The target is a haloacid dehalogenase from Vagococcus vulneris: MVKNTVIFDIDGVIINSEFIYRERRETFFKLNGVNITENFQNTLVGSNPEAMMENLFPNDEKKQSDMLTKYIRFIKTYYINYKKIINPDIYHVIDRLKNQYGMRIAIASAGTLQQIIYILQELSLYDSVDYFISGEEVAKTKPAPDIYLELLNRMDCLANDCIVVEDSEYGIKSAKTAGIDCLALQQSDALNINQTEADEIILSLNDIFDWLN

The starting design is a 93-residue minibinder: MTLEELTEEVKKLADKLDSAKLRKAVRAMQNPTKLNTLQIIQVLEYMVDIMEELAEESDDEDAEELEEMVEITEEFIEEYEEIYAEEEAAKNN

This is the structural model for those sequences.
């Protein structure tokens, strides 16, 4: 089967973001008098802020909502230097995918459209990406397949013509439920991420080319 | 006025006011062919939010200019909302 499109997640794939996001969460909750553990942080990889608040404040919908509003406001103002956490292989890999393999590049991220565009601009990747979709554009977040199914529809692309590069259990389940071949970029053992549902676990983005052959 | 002309006018305001936040939002609209109709609406709404925030912080002259641009941008949002509704209706046929 000849592939014509590669779909990248941002977090854990283009940027090594989980440790910065842990620091951001810890900072927020400290400011709000809430102590969180490393085990709790491990449960959040690939998750969403709403689920986080439900776990922290079970049966207290008002506190969940109030804290979520504060958290969303906080993350909009939290500075991250994305150039320091970029996966540097991404530049060569995208160039080779486009210019040697003639493939289209797409982004599917749980982040907001504004965040996706901002990150791609900061990393000088915006002009290299042909399509992108935000989690806010679909009804159900990963692990539901909605984000990938909608992206396929927008690209007028068959699932069999695409591959997804993901890192998280939720993202891998999302891609596989959408019927798309999925490569999982190996993560730090400290994050304890289950990647076994992926079609292959790759050690670096460069390994995409071994799979395409 | 076209979307390209709107984008250039908002860019001029971003430069005049030295707003990095508005410059970055505008940059997304400088290549709108990458954005679908819904995404265009979302970026325009974000530009409105930034311009409204800037107007609250500005003197009367700059605030009036920003509020005028918000009005124009909101007209584009309405136009694109109609386009989006037509696109969604076509999918049901």
């Amino acid at each position: 089967m000849v592939k014509n499109t590669v779909i990248f997640d941002i977090d854990g794939v283009i940027i090594n973001s989980e440790f910065i996001y842990r620091e951001r969460r810890e900072t927020f909750f400290k400011l709000n008098g809430v102590n969180i553990t490393e085990n709790f942080q491990n449960t959040l990889v690939g998750s969403n802020p709403e689920a986080m608040m439900e776990n922290l404040f079970p049966n207290d919908e008002k506190k969940q909502s109030d804290m979520l509003t504060k958290y969303i406001r906080f993350i909009k103002t939290y500075y991250i230097n994305y150039k320091k956490i970029i996966n540097p292989d991404i530049y060569h890999v995208i160039d080779r995918l486009k210019n040697q393999y003639g493939m289209r590049i797409a982004i599917a991220s749980a982040g907001t459209l504004q965040q996706i565009i901002y990150i791609l601009q900061e990393l000088s990747l915006y002009d290299s990406v042909d399509y992108f979709i935000s989690g806010e554009e679909v009804a159900k977040t990963k692990p539901a397949p909605d984000i990938y199914l909608e992206l396929l529809n927008r690209m007028d692309c068959l699932a069999n013509d695409c591959i997804v590069v993901e890192d998280s259990e939720y993202g891998i389940k999302s891609a596989k439920t959408a019927g798309i071949d999925c490569l999982a970029l190996q993560q730090s053992d400290a994050l304890n991420i289950n990647q076994t549902e992926a079609d292959e676990i790759i050690l670096s983005l460069n390994d995409i080319f071994d799979w395409l052959n | 006025m076209t979307l390209e002309e709107l984008t250039e006018e908002v860019k001029k305001l971003a430069d005049k006011l030295d707003s990095a936040k508005l410059r970055k939002a505008v940059r997304a609209m400088q290549n709108p062919t990458k954005l679908n109709t819904l995404q265009i609406i979302q970026v325009l709404e974000y530009m409105v939010d930034i311009m409204e925030e800037l107007a609250e912080e500005s003197d009367d002259e700059d605030a009036e200019e920003l509020e005028e641009m918000v009005e124009i941008t909101e007209e584009f949002i309405e136009e694109y909302e109609e386009i989006y509704a037509e696109e969604e209706a076509a999918k049901n046929n």

The binder's second and third helices, and the loop between them, face the site. On the target, this takes in a helical stretch from L113 to E122, the run from Y126 to F132, and the charged E137 and R154. Every structure and outcome here is a computational prediction, not an assay result. Each step changes the parent sequence, meaning the best design so far.

The first step is A28K+Q42E. The binder's A28 lies against the target's I117 and makes a backbone hydrogen bond to Y126, while the binder's Q42 rests on the target's L113. The variant is predicted to bind worse than the parent sequence, which is kept. No reliable pose emerges, but both changes put charge beside hydrophobic side chains, a plausible cost.

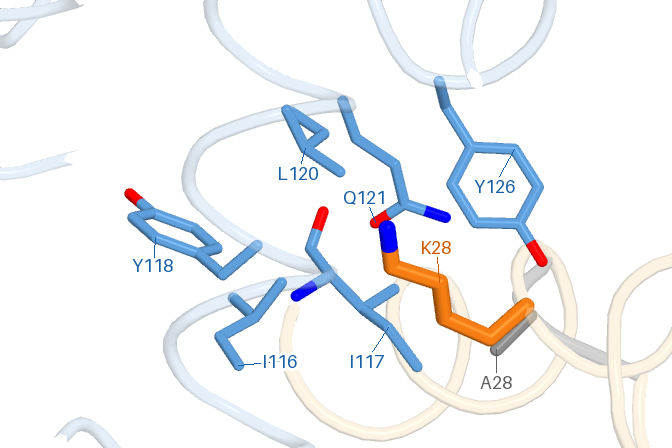
A28K is shown near the target's I117 and Y126, with the old side chain gray, the new one orange and target residues blue. Dashes in these pictures mark polar contacts in a single prediction; the text goes by what most predictions agree on, which may be fewer bonds.

Next comes N36E+K91Q. The binder's N36 leans on the target's R154, and its K91 only grazes the target's N153. The model expects essentially unaltered binding, and the parent sequence stays. The contacts are unchanged: E36 forms no salt bridge with R154, so neighboring opposite charges do not guarantee a gain.

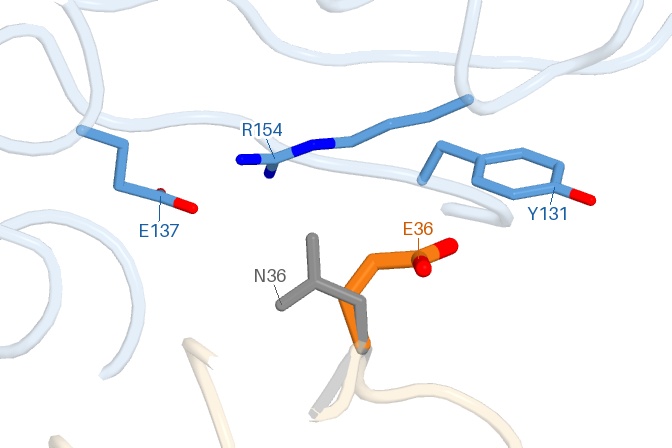
N36E is shown with the target's Y131, E137 and R154.

N36R+Q39D again replaces the binder residue beside the target's R154. It also removes Q39, which packs against the target's L113 and E137 and hydrogen-bonds to E137 and the F132 backbone. The modeled complex is destabilized, and the changes are dropped. The pose is uncertain, but R36 near R154 and D39 near E137 could both be repelled.

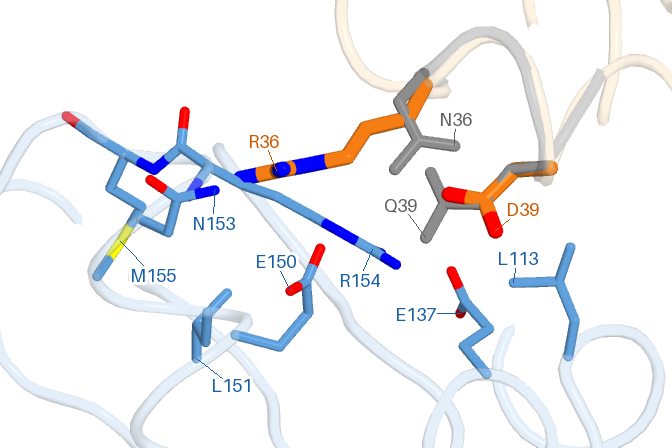
Q39D and N36R are shown with the target's L113, E137 and R154.

A28Y+Q39K alters the binder's contact with the target's I117 and its hydrogen bonds to F132 and E137. Predicted binding is worse, so the parent sequence stands. With no dependable structure, one can only suggest that tyrosine crowds alanine's space, or that lysine cannot reproduce glutamine's bonding.

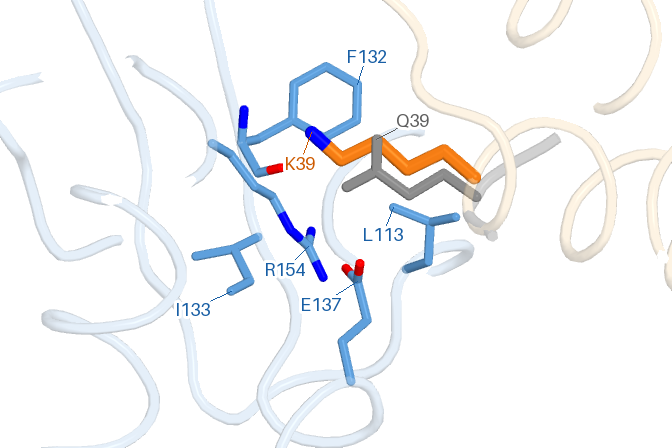
Q39K is shown with the target's L113, F132 and E137.

A28S+Q39M revisits the same contacts with uncharged residues of similar size. The model expects diminished binding, and neither change is kept. The binder cannot be placed with confidence; methionine's lack of an amide for hydrogen bonding may matter.

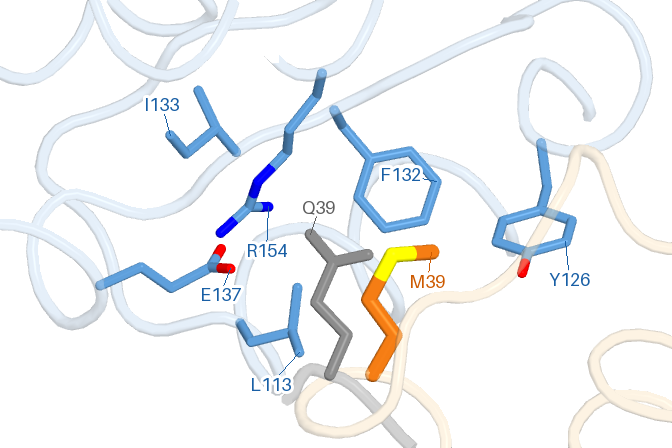
Q39M is shown with the target's L113, Y126, F132 and E137.

Q39M+K91Y pairs that same replacement of the hydrogen-bonding glutamine with a change at the lysine that skims the target's N153. The modeled complex is destabilized, leaving the parent sequence in place. No clear pose results. Since position 91 is peripheral and tolerated glutamine, suspicion falls on Q39M, although it is never tested alone.

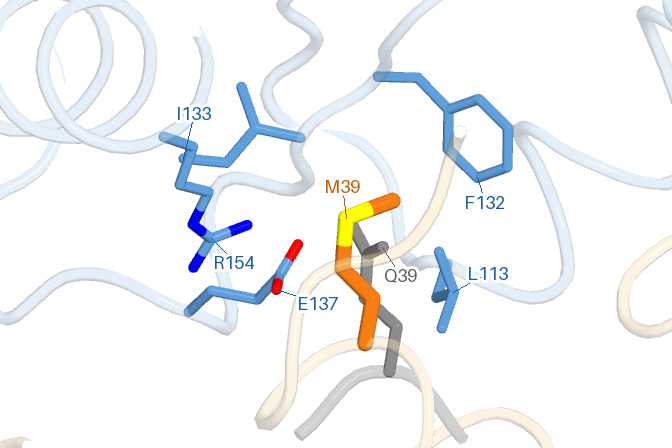
Q39M is shown with the target's F132, I133 and E137.

In K24H+L38Q, the binder's K24 starts out packed against and hydrogen-bonded to the target's Y118, with a salt bridge to E122. Its L38 has no lasting contact. The variant is predicted to bind better and becomes the parent sequence. H24 packs against the target's Y118 and Q121, with a hydrogen bond to E122 and a backbone one to Q121, while Q38 brushes E137 and R154. A compact polar ring may suit this spot, though either change could be responsible.

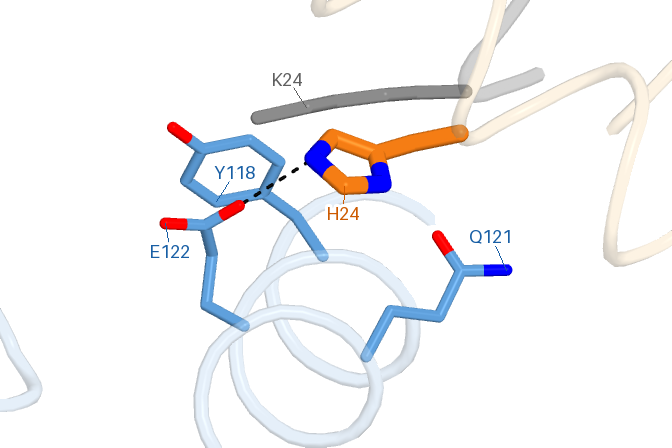
K24H is shown with the target's Y118, Q121 and E122.

H24F+Q42N replaces that histidine, which engages the target's Y118, Q121 and E122, and shortens the binder side chain on L113. The model expects greatly diminished binding, so both changes are discarded. The pose is unresolved. Phenylalanine cannot hydrogen-bond to E122, and asparagine may be too short to cover L113.

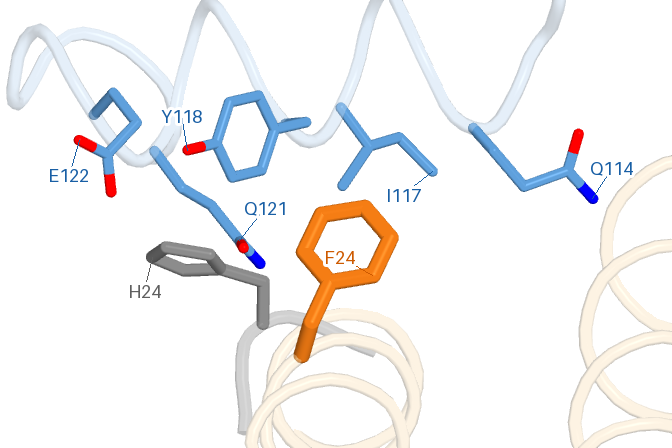
H24F is shown with the target's Y118, Q121 and E122.

K34Y+Q39D involves the binder's loop, where K34 hydrogen-bonds to the target backbone at Y126 and V129 and lies against Y126 and F132. Q39 still bonds to the target's F132 and E137. The modeled complex is severely destabilized, and the parent sequence is retained. No trustworthy pose remains, perhaps because both anchors to the target backbone are disturbed together.

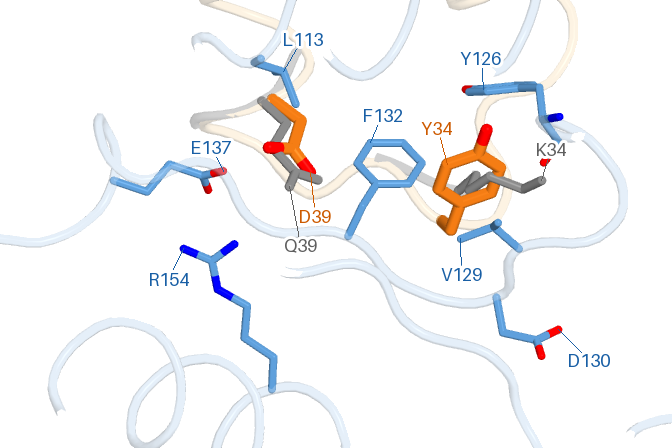
K34Y and Q39D are shown with the target's Y126, V129, F132 and E137.

R27F+Q42K changes the binder residues resting on the target's Q121 and L113, respectively. This variant is predicted to bind better and takes over as the parent sequence. F27 packs against the target's Y126 as well as Q121, and K42 against E136 as well as L113, though H24 loses its packing on Q121. The aromatic ring and lysine's long hydrocarbon stem probably cover more target surface.

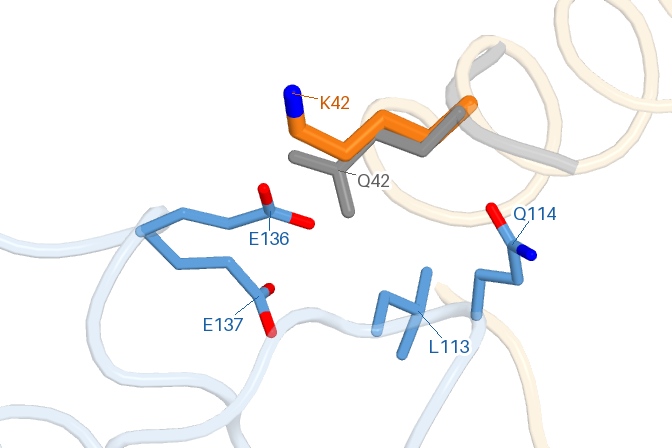
Q42K is shown with the target's L113, E136 and E137.

H24K+Y46Q restores the binder's original lysine in place of the histidine bonded to the target's Q121 and E122, and removes the tyrosine lying on the target's Q114. The model expects much weaker binding, and the variant is set aside. Its pose is undetermined. Lysine was workable in the starting design, so the loss of the tyrosine's broad ring may contribute.

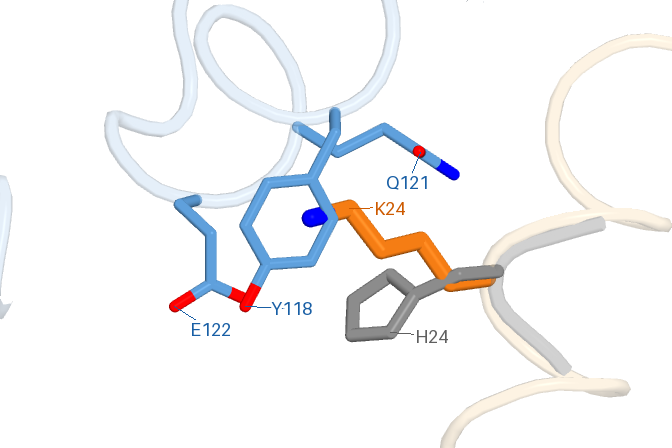
H24K is shown with the target's Y118, Q121 and E122.

F27S+K34L replaces the binder's ring on the target's Q121 and Y126, along with the lysine now bonded to the target backbone at Y126, D127 and V129. The modeled complex is strongly destabilized, so the parent sequence holds. No convincing pose is found. Serine offers little packing surface, and leucine's side chain cannot donate hydrogen bonds.

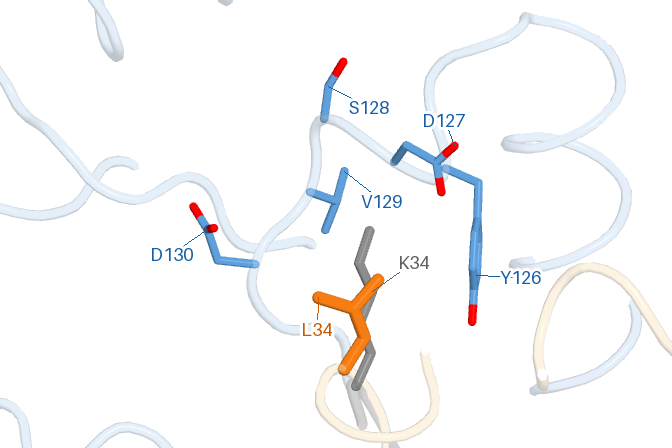
K34L is shown with the target's Y126, D127 and V129.

In L35H+K42E, the outgoing binder leucine touches the target's F132, and the lysine touches L113 and E136. Predicted binding is far worse, and neither change survives. The placement is unreliable, but histidine may be too polar for F132, and glutamate could be repelled by E136 and E137.

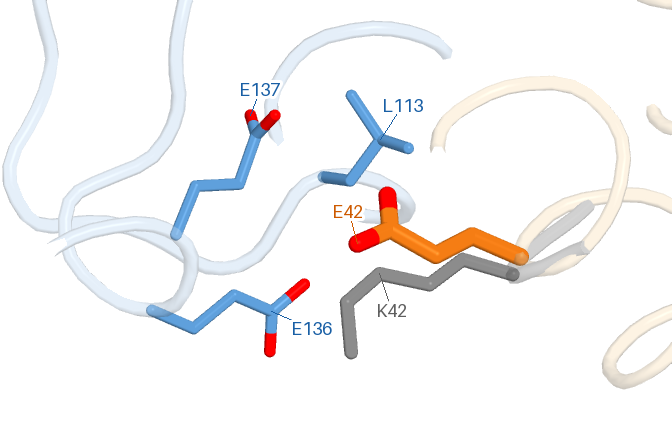
K42E is shown with the target's L113, E136 and E137.

H24I+K42N changes the binder's contacts with the target's Y118, Q121 and E122, and with L113 and E136. The model expects sharply diminished binding, and the parent sequence remains. Without a settled pose, the likely explanations are a lost hydrogen bond to E122 and too short a side chain at 42.

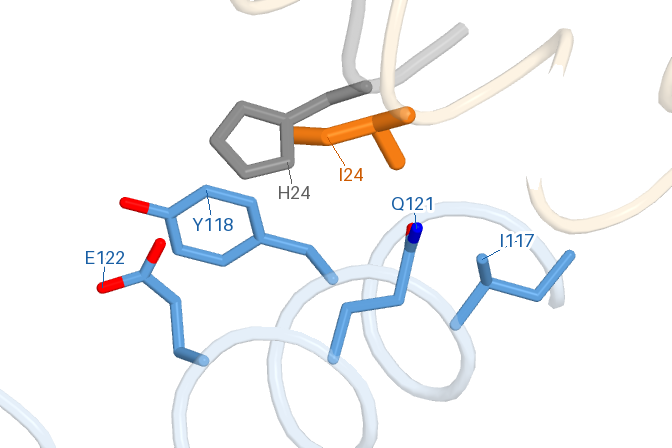
H24I is shown with the target's Y118, Q121 and E122.

A20K+K42L changes a binder alanine with no persistent contact and the lysine lying on the target's L113 and E136. The modeled complex is stabilized, making this the parent sequence. K20 forms a salt bridge with the target's E122, and L42 keeps both packing contacts, suggesting that position 42 needs hydrocarbon surface more than positive charge. The binder's H24, K34 and Q38 also gain packing against the target's Q121, F132 and E137, respectively.

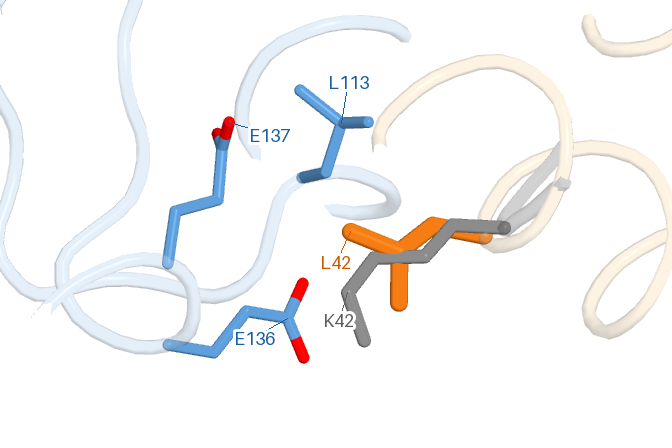
K42L is shown with the target's L113, E136 and E137.

K21Q+E53D changes two binder residues that barely reach the target's K76. The variant is predicted to bind better and becomes the parent sequence. D53 forms a salt bridge with K76, while Q21 only skims K76 and Y118. Removing a positive charge nearby may help that pairing. Elsewhere, the binder's Q38 gains a hydrogen bond to the target's R154, and its L42 reaches E137.

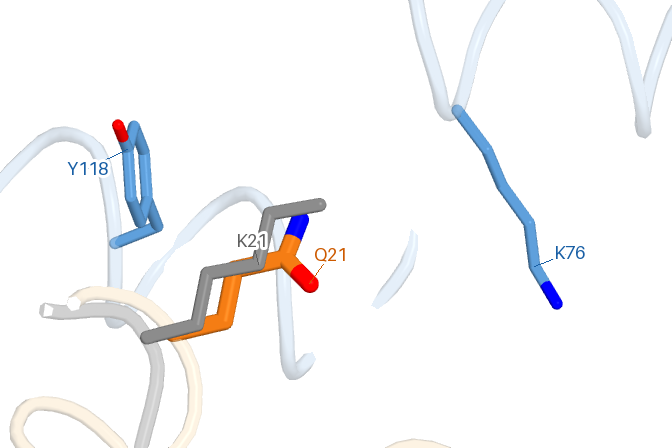
K21Q is shown with the target's K76 and Y118.

The best design overall carries A20K+K21Q+K24H+R27F+L38Q+Q42L+E53D. It has a confidently modeled interface and is predicted to bind far better than the start: MTLEELTEEVKKLADKLDSKQLRHAVFAMQNPTKLNTQQIILVLEYMVDIMEDLAEESDDEDAEELEEMVEITEEFIEEYEEIYAEEEAAKNN

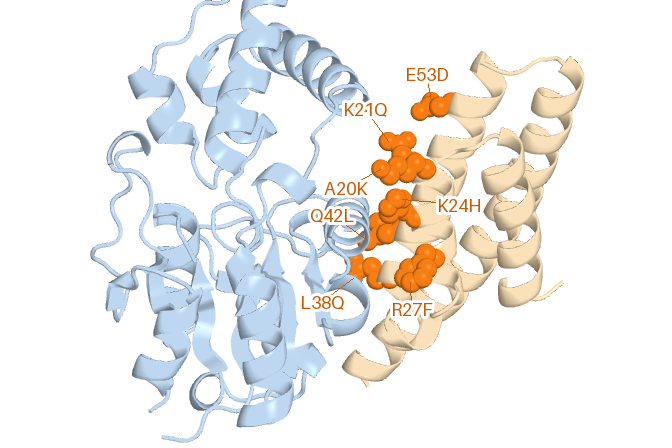
The final complex is shown with the target pale blue, the binder pale orange and side chains that differ from the start as orange spheres.

Because the changes come in pairs, individual preferences remain inferences. The predictions favor keeping two binder anchors: K34, which bonds to the target backbone at Y126 and V129, and Q39, which bonds to the target's E137 and F132 backbone. For packing, they favor an aromatic ring at binder position 27 against the target's Q121 and Y126, alanine at 28 against I117, leucine at 35 against F132, leucine or lysine at 42 against L113, and tyrosine at 46 against Q114. For polar contacts, they favor the binder's H24 and K20 by the target's E122, Q38 by R154, and D49 and D53 by K76.

The predictions argue against replacing the anchors or A28, against a purely hydrophobic side chain at binder position 24, and against glutamate or asparagine at 42. Binder positions 36 and 91 tolerate glutamate and glutamine, respectively, with no predicted gain.